Student: Which surface of the target does this minibinder cover? The target is serine/threonine-protein kinase B from Actinomycetes, possibly just one domain of it.

Target sequence: MMSAMGRVVTAKENLASRRRYAALHRESFDGGDLVSVRLQQLWFTRCSFRGADLRQATLDGCRFKLCDLRGANLSGASLRGVSFAGCDLTGADLRGADLTGARFGQVLTGTPPHGLTTTTGIKLDNAVLRDLQFDQVIGWPLTG

Starting binder sequence: SPEETLLSLLRRGEFDAAFDFLAEVIAALRAANGRYRDRPATRTALRLFQIFFDLGDPHDDALEELMRAYFQ

Predicted starting complex, target first:
């Protein structure tokens, strides 16, 4: 995407300019600089965010289906009401994130463990975990 | 409720029937509310879209078109 000034648009600018409920399919943002990006309830299918830097991003109400978020840095992000369906969050960093009302669930296509959200090694220190919704999640940390 | 019906179809693996049901309910919500869709109808439509998106596959392109048409 080109800006009005003819320069190459960054991944952050591209995503921030998408209208509410816009759908993105099979796009890669691996290792991308998405720090403090503010997204408008975008719907991602089979997108990749491996090792992406999403610190302090505002992702409230975004939906992620069959996305790869392995090692993504979401620390301090606002994730209120987000949905992770069939996503790989292995090793993702959500320390200090606000996950109020977030969903970690499955996609009903295929046979388990296909379609399940994986959270093995997810970091959650100081995250807000109020009103979470779970539907067959792998590796969620046991907490008291 | 339409949420319960949609969930039942999806959990039975009847994805084509689930999408047809969704499209039918969305059409009814549009027709009943005309041009001035109220907040309860819009909340119901969004909830149904979310249920289908989260649980279903492979109707992603068709779902996107249906959503675009509803929210324009």
């Amino acid at each position: 995407m080109m800006s009005a000034m003819g320069r190459v648009v960054t991944a952050k600018e591209n995503l921030a300019s998408r209208r509410r409920y816009a759908a993105l399919h099979r796009e890669s943002f691996d290792g991308g600089d998405l720090v403090s990006v503010r997204l408008q309830q975008l719907w991602f299918t089979r997108c990749s965010f491996r090792g992406a830097d999403l610190r302090q991003a505002t992702l409230d109400g975004c939906r992620f289906k069959l996305c790869d978020l392995r090692g993504a840095n979401l620390s301090g992000a606002s994730l209120r009401g987000v949905s992770f369906a069939g996503c790989d969050l292995t090793g993702a960093d959500l320390r200090g994130a606000d996950l109020t009302g977030a969903r970690f669930g499955q996609v009903l296509t295929g046979t388990p463990p296909h379609g399940l959200t994986t959270t093995t090694g997810i970091k959650l220190d100081n995250a807000v975990l109020r009103d979470l919704q779970f539907d067959q999640v792998i590796g969620w940390p046991l907490t008291g | 409720s339409p949420e319960e019906t949609l969930l039942s179809l999806l959990r039975r693996g009847e994805f084509d029937a689930a999408f047809d049901f969704l499209a039918e309910v969305i059409a009814a919500l549009r027709a009943a509310n005309g041009r001035y869709r109220d907040r309860p109808a819009t909340r119901t439509a969004l909830r149904l879209f979310q249920i289908f998106f989260d649980l279903g596959d492979p109707h992603d392109d068709a779902l996107e078109e249906l959503m675009r048409a509803y929210f324009q």

Tutor: It lies across a face of strands and loops, mainly using its third and fourth helices and the loop between them. The target offers aromatic Tyr21 and Trp43, basic Arg46, Arg63, Lys65 and Arg103, and a loop bearing Leu108 and Thr109. All structures and changes in binding here are computed, not measured.

Student: What does D54Q/D60T do to the binder?

Tutor: It is predicted to weaken binding greatly. Asp54 in helix 3 forms salt bridges with the target's Arg63 and Arg103, and Asp60 in helix 4 with Arg46 and Lys65. The variant has no reliable placement, plausibly because neutral side chains cannot balance this positive patch.

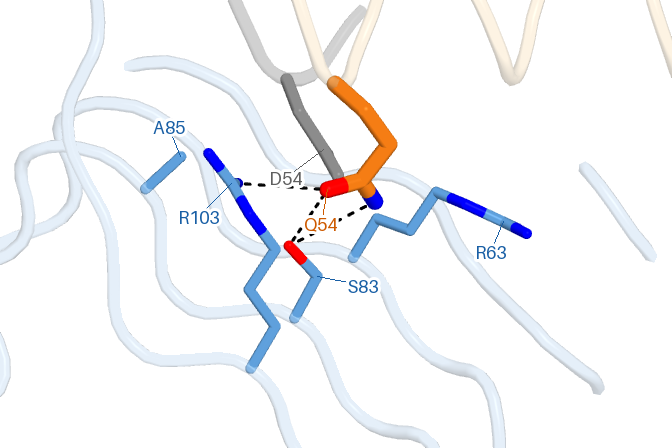
D54Q beside the target's Arg63, Ser83 and Arg103, with the old side chain gray, the new one orange and target residues blue. In every panel, a dashed line is a polar contact in that particular model; the text counts only contacts that most of the models share.

Student: And F15V/D61N?

Tutor: This is a much poorer predicted binder. Phe15 in helix 2 rests against the target's Leu108, whereas Val15 meets Arg46, Leu66 and Thr109 in a different pose. Asp61 only grazes the target's His25, and Asn61 has no lasting partner. Losing the ring may unseat the binder.

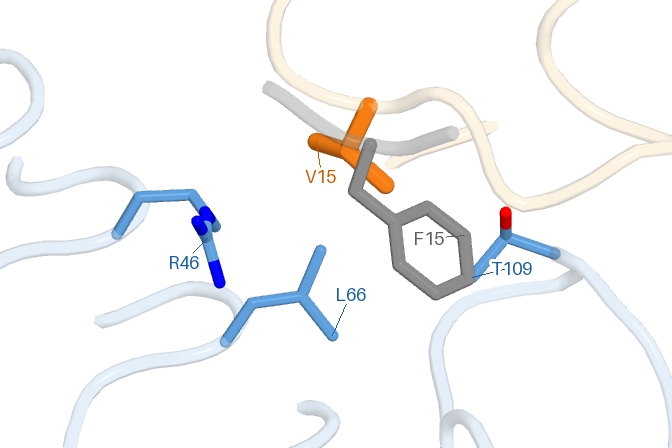
F15V near the target's Arg46, Leu66 and Thr109, with the old binder laid onto the new pose.

Student: How does F53K/E64D fare?

Tutor: It is predicted to destabilize the complex severely. Phe53 in helix 3 lies against the target's Trp43, Arg63 and Lys65, while Glu64 in helix 4 hydrogen-bonds to His25. No dependable arrangement emerges. Lysine probably suits those positive neighbours badly, and aspartate may reach less far than glutamate.

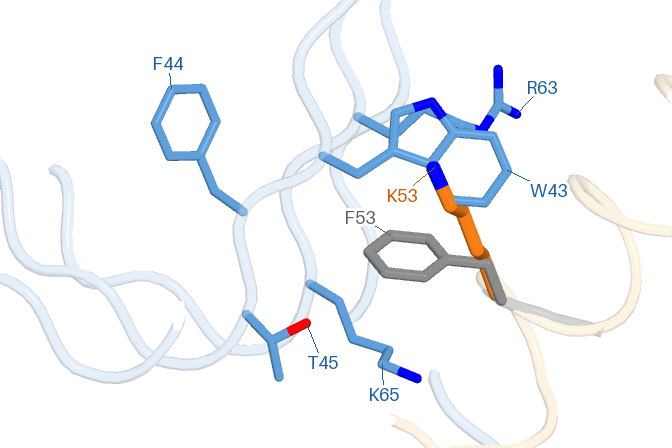
F53K by the target's Trp43, Arg63 and Lys65, overlaid on the earlier pose.

Student: What about L46Q/F71L?

Tutor: Predicted binding is sharply diminished. The binder's Leu46 and Phe71 both touch the target's Tyr21. Leu71 still does, and Gln46 hydrogen-bonds to it, but the binder's Phe49 and Gln50 leave Trp43. New contacts from Asp60 and Leu63 apparently cannot repay the lost packing.

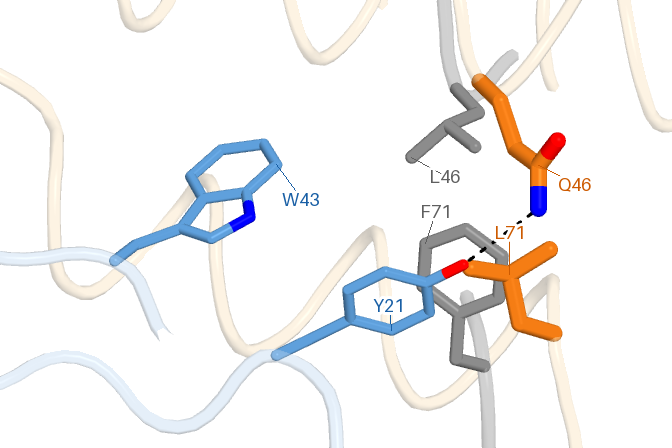
L46Q/F71L with the target's Tyr21 and Trp43.

Student: What happens with L55Y/G56V?

Tutor: The pair is predicted to strengthen binding, and becomes the running best. At the end of helix 3, Tyr55 keeps leucine's packing and backbone hydrogen bond with the target's Leu108, while also leaning on Arg103 and hydrogen-bonding to it. In the loop, Val56 retains glycine's backbone bond to Lys65 and adds contact with Thr109. Both seem to cover more surface, so neither gets sole credit.

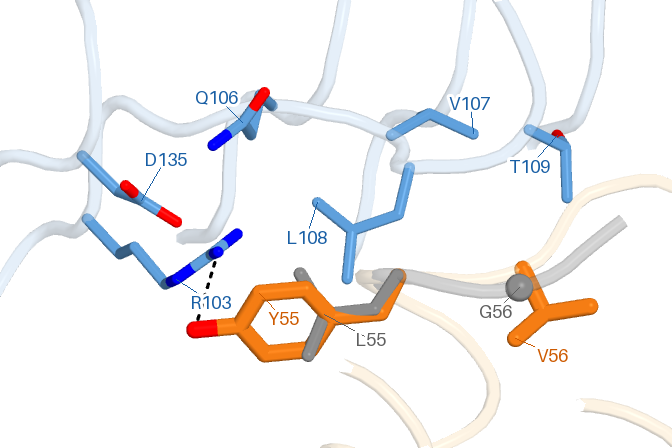
L55Y/G56V near the target's Arg103, Leu108 and Thr109.

Student: And adding P58R/R68E?

Tutor: That is a better predicted binder, so these edits are carried forward too. Arg58 in the loop touches the target's Thr109, as proline did, and position 68 in helix 4 has no stable partner before or after. Tyr55 even loses its hydrogen bond to Arg103, and Asp60 its contacts with His25 and Thr45. The contacts do not explain the gain.

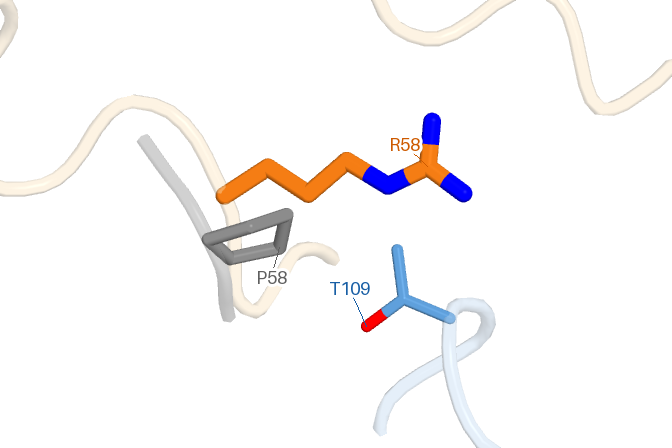
P58R beside the target's Thr109.

Student: What comes of Y55F/E68R?

Tutor: Binding is predicted to weaken drastically against the running best. Tyr55 lies on the target's Arg103 and Leu108; phenylalanine drops its hydroxyl, and position 68 turns positive again. The binder's placement becomes uncertain. With that hydroxyl's bond already gone and Glu68 lacking a regular partner, the cause is unclear.

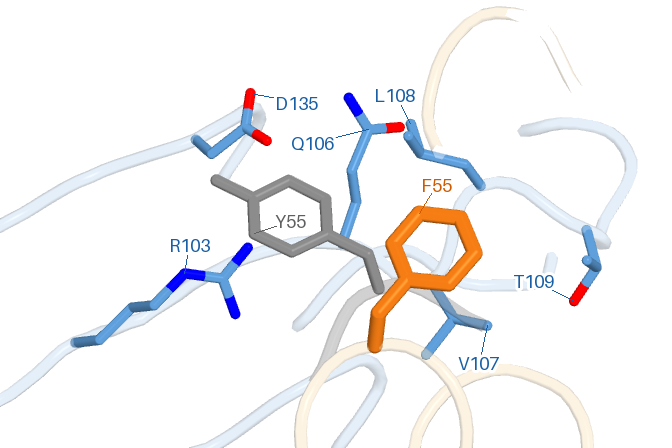
Y55F by the target's Arg103 and Leu108, overlaid on the earlier pose.

Student: How about L46I/D60A?

Tutor: The complex is predicted to be strongly destabilized. The binder's Leu46 meets the target's Tyr21, and Asp60 pairs with Lys65. Alanine cannot form that salt bridge, and isoleucine's branching may fit the helix less well, but there is no trustworthy pose to inspect.

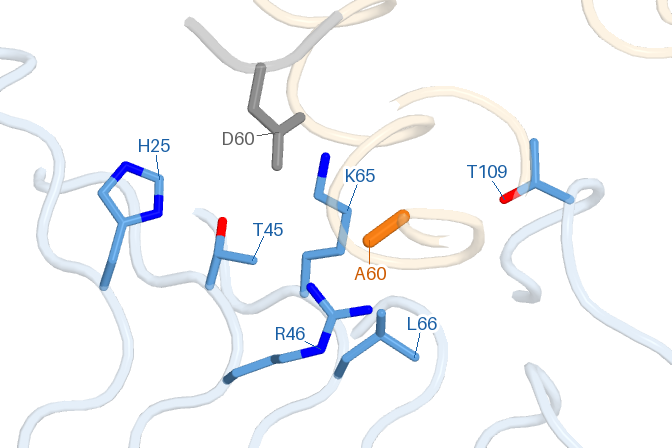
D60A near the target's Arg46 and Lys65, overlaid on the earlier pose.

Student: And F53L/L63Y?

Tutor: They make a far poorer predicted binder. Leucine replaces the ring lying against the target's Trp43, Arg63 and Lys65, while tyrosine enlarges a helix 4 position with no consistent target contact. Docking is unresolved, perhaps because leucine lacks the flat face that suits aromatic and cationic neighbours.

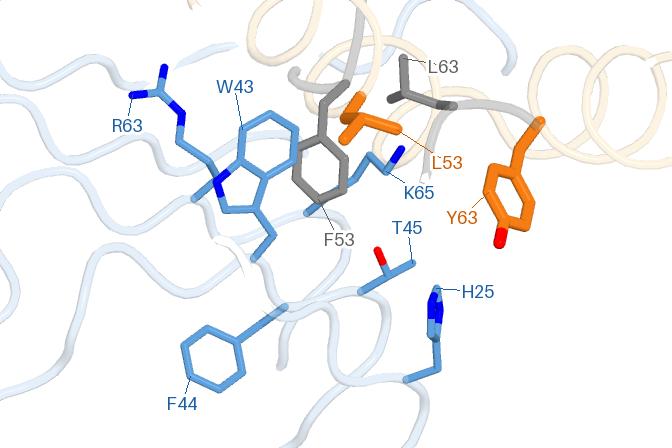
F53L/L63Y near the target's His25, Trp43, Arg63 and Lys65, overlaid on the earlier pose.

Student: What is the result of E64D/F71L?

Tutor: It is predicted to diminish binding heavily. Glu64 reaches the target's Ala23 and His25, and Phe71 reaches Tyr21. With both shortened, no convincing complex appears, suggesting that helix 4 needs its reach at one or both positions.

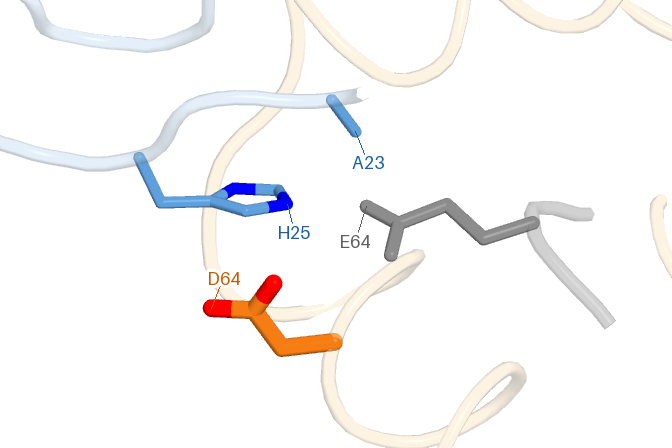
E64D by the target's Ala23 and His25, overlaid on the earlier pose.

Student: What does F49L/L63N give?

Tutor: Much weaker predicted binding. Phe49 in helix 3 sits against the target's Trp43, while Leu63 has no persistent partner. The variant finds no clear position. Losing ring-to-ring contact could be responsible, or asparagine could disturb the binder's own packing.

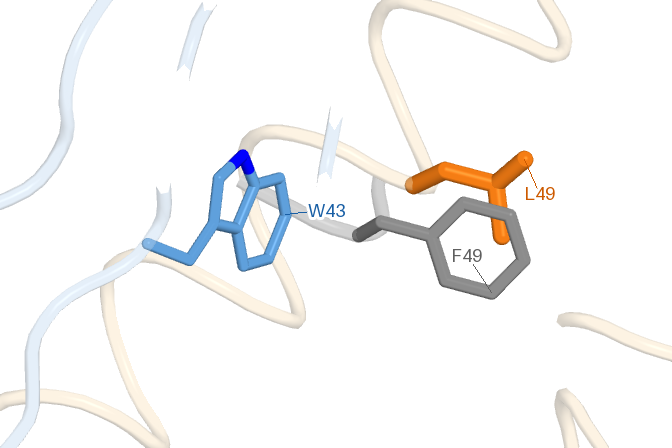
F49L beside the target's Trp43, overlaid on the earlier pose.

Student: And Q50W/L63F?

Tutor: These are predicted to destabilize the complex substantially. Trp50 in helix 3 touches the target's Trp43 and Arg63, as glutamine did, and Phe63 newly reaches Trp43. The binder's Asp54 regains a salt bridge to Arg103, but Arg11 loses its bridge to Asp135. The extra bulk may shift the fit unfavorably.

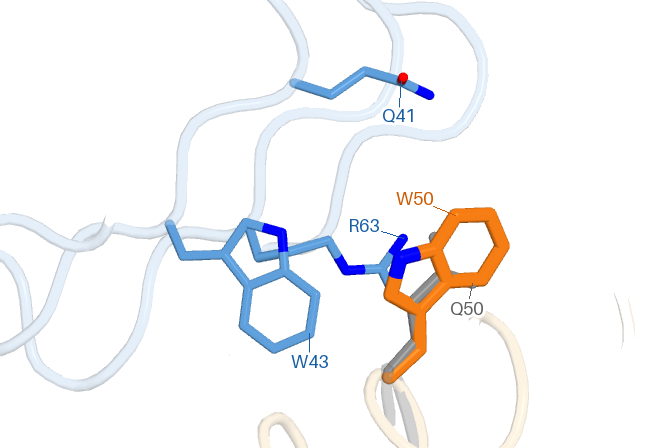
Q50W with the target's Gln41, Trp43 and Arg63.

Student: How does Y55F/M67D do?

Tutor: It is a far poorer predicted binder. Besides removing the hydroxyl from the ring by the target's Arg103, it puts a charge where Met67 in helix 4 nestles against Tyr21 and Trp43. The pose is left in doubt. Aspartate likely suits those rings poorly, though Y55F may contribute.

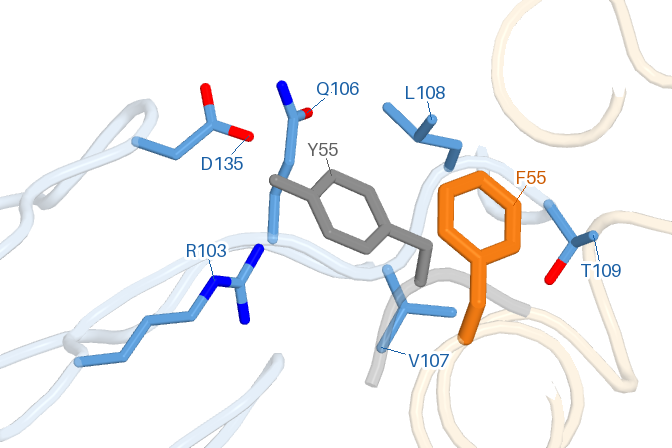
Y55F near the target's Arg103 and Leu108, overlaid on the earlier pose.

Student: What about F53L/D57E?

Tutor: Predicted binding weakens steeply, with no credible docking. The Phe53 ring against the target's Trp43 goes again. Asp57 in the loop pairs with Arg46, touches Leu66 and makes a backbone hydrogen bond to Thr109; glutamate keeps the charge but may be too long.

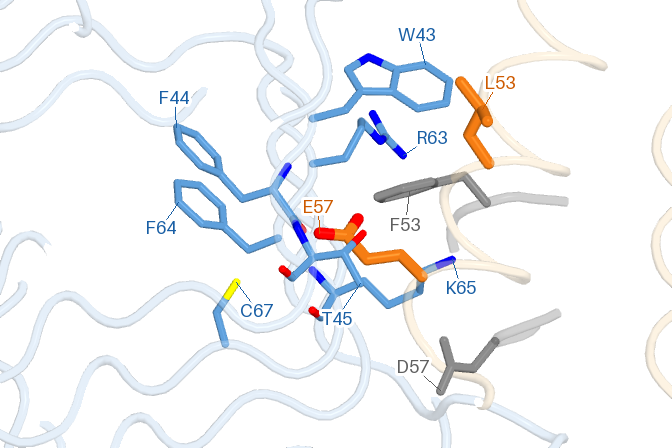
F53L/D57E near the target's Trp43, Arg63 and Lys65, overlaid on the earlier pose.

Student: And L10K/R11Q?

Tutor: They are predicted to diminish binding greatly. In helix 1, Leu10 brushes the target's Leu108 and Arg11 forms a salt bridge with Asp135. Neither replacement holds a contact, and packing shifts elsewhere, with the binder's Leu46 leaving Tyr21. The lost charge pair may have anchored this edge.

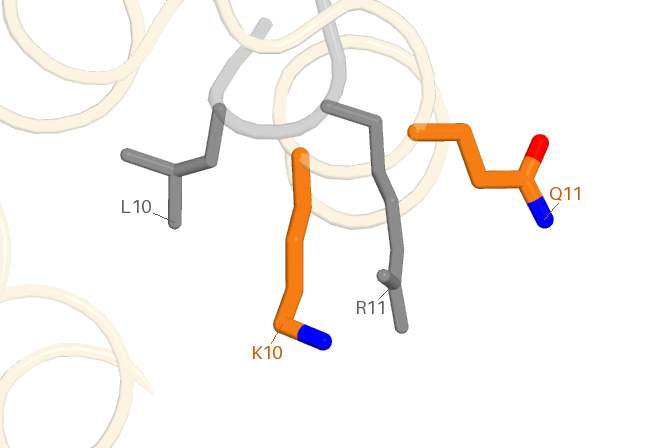
L10K/R11Q, with the old binder laid onto the new pose and no target residue close enough to draw.

Student: What does R35G/M67A do?

Tutor: Predicted binding is essentially unchanged, and the running best stays. Loop position 35 has no lasting target contact either way. Ala67 keeps methionine's contact with the target's Trp43 but loses Tyr21, while the binder's Leu63 moves onto Trp43 and Gln50 leaves it. A small nonpolar residue seems tolerable here.

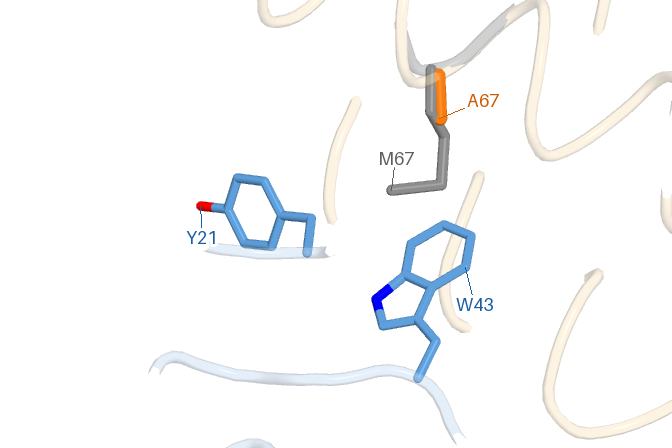
M67A beside the target's Tyr21 and Trp43.

Student: Which design is best overall?

Tutor: The one carrying L55Y/G56V/P58R/R68E, a far better predicted binder than the start, with a confidently modelled interface.

Final sequence: SPEETLLSLLRRGEFDAAFDFLAEVIAALRAANGRYRDRPATRTALRLFQIFFDYVDRHDDALEELMEAYFQ

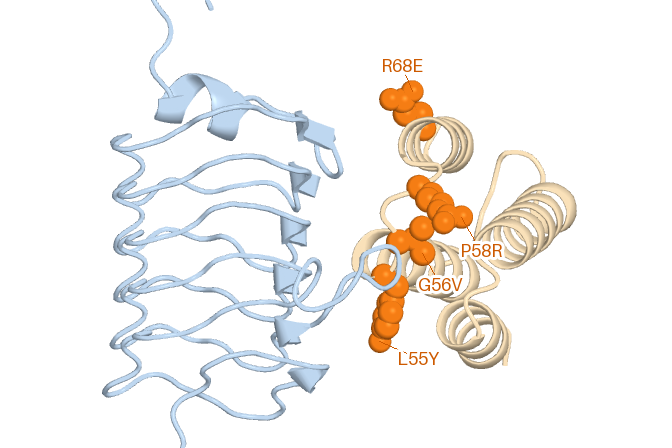
The whole final complex, target pale blue and binder pale orange, with side chains that differ from the start as orange spheres.

Student: What does this target want from a binder?

Tutor: The predictions favor nonpolar cover for its aromatic residues: the binder's Phe49 and Phe53 against Trp43, and Leu46 and Phe71 against Tyr21. They favor acidic Asp54, Asp57 and Asp60 facing the target's Arg63, Arg46 and Lys65 respectively, with Glu64 reaching His25 and Arg11 meeting Asp135. Along the target's Leu108 loop, they favor Phe15 and Tyr55 together with Val56, and they prefer Arg58 with Glu68 for reasons the contacts leave open.

Because edits come in pairs, individual roles remain inferences. Still, the predictions argue against shrinking the interface rings, neutralizing the salt bridges, putting charge at 53 or 67, or enlarging 50 and 63 together.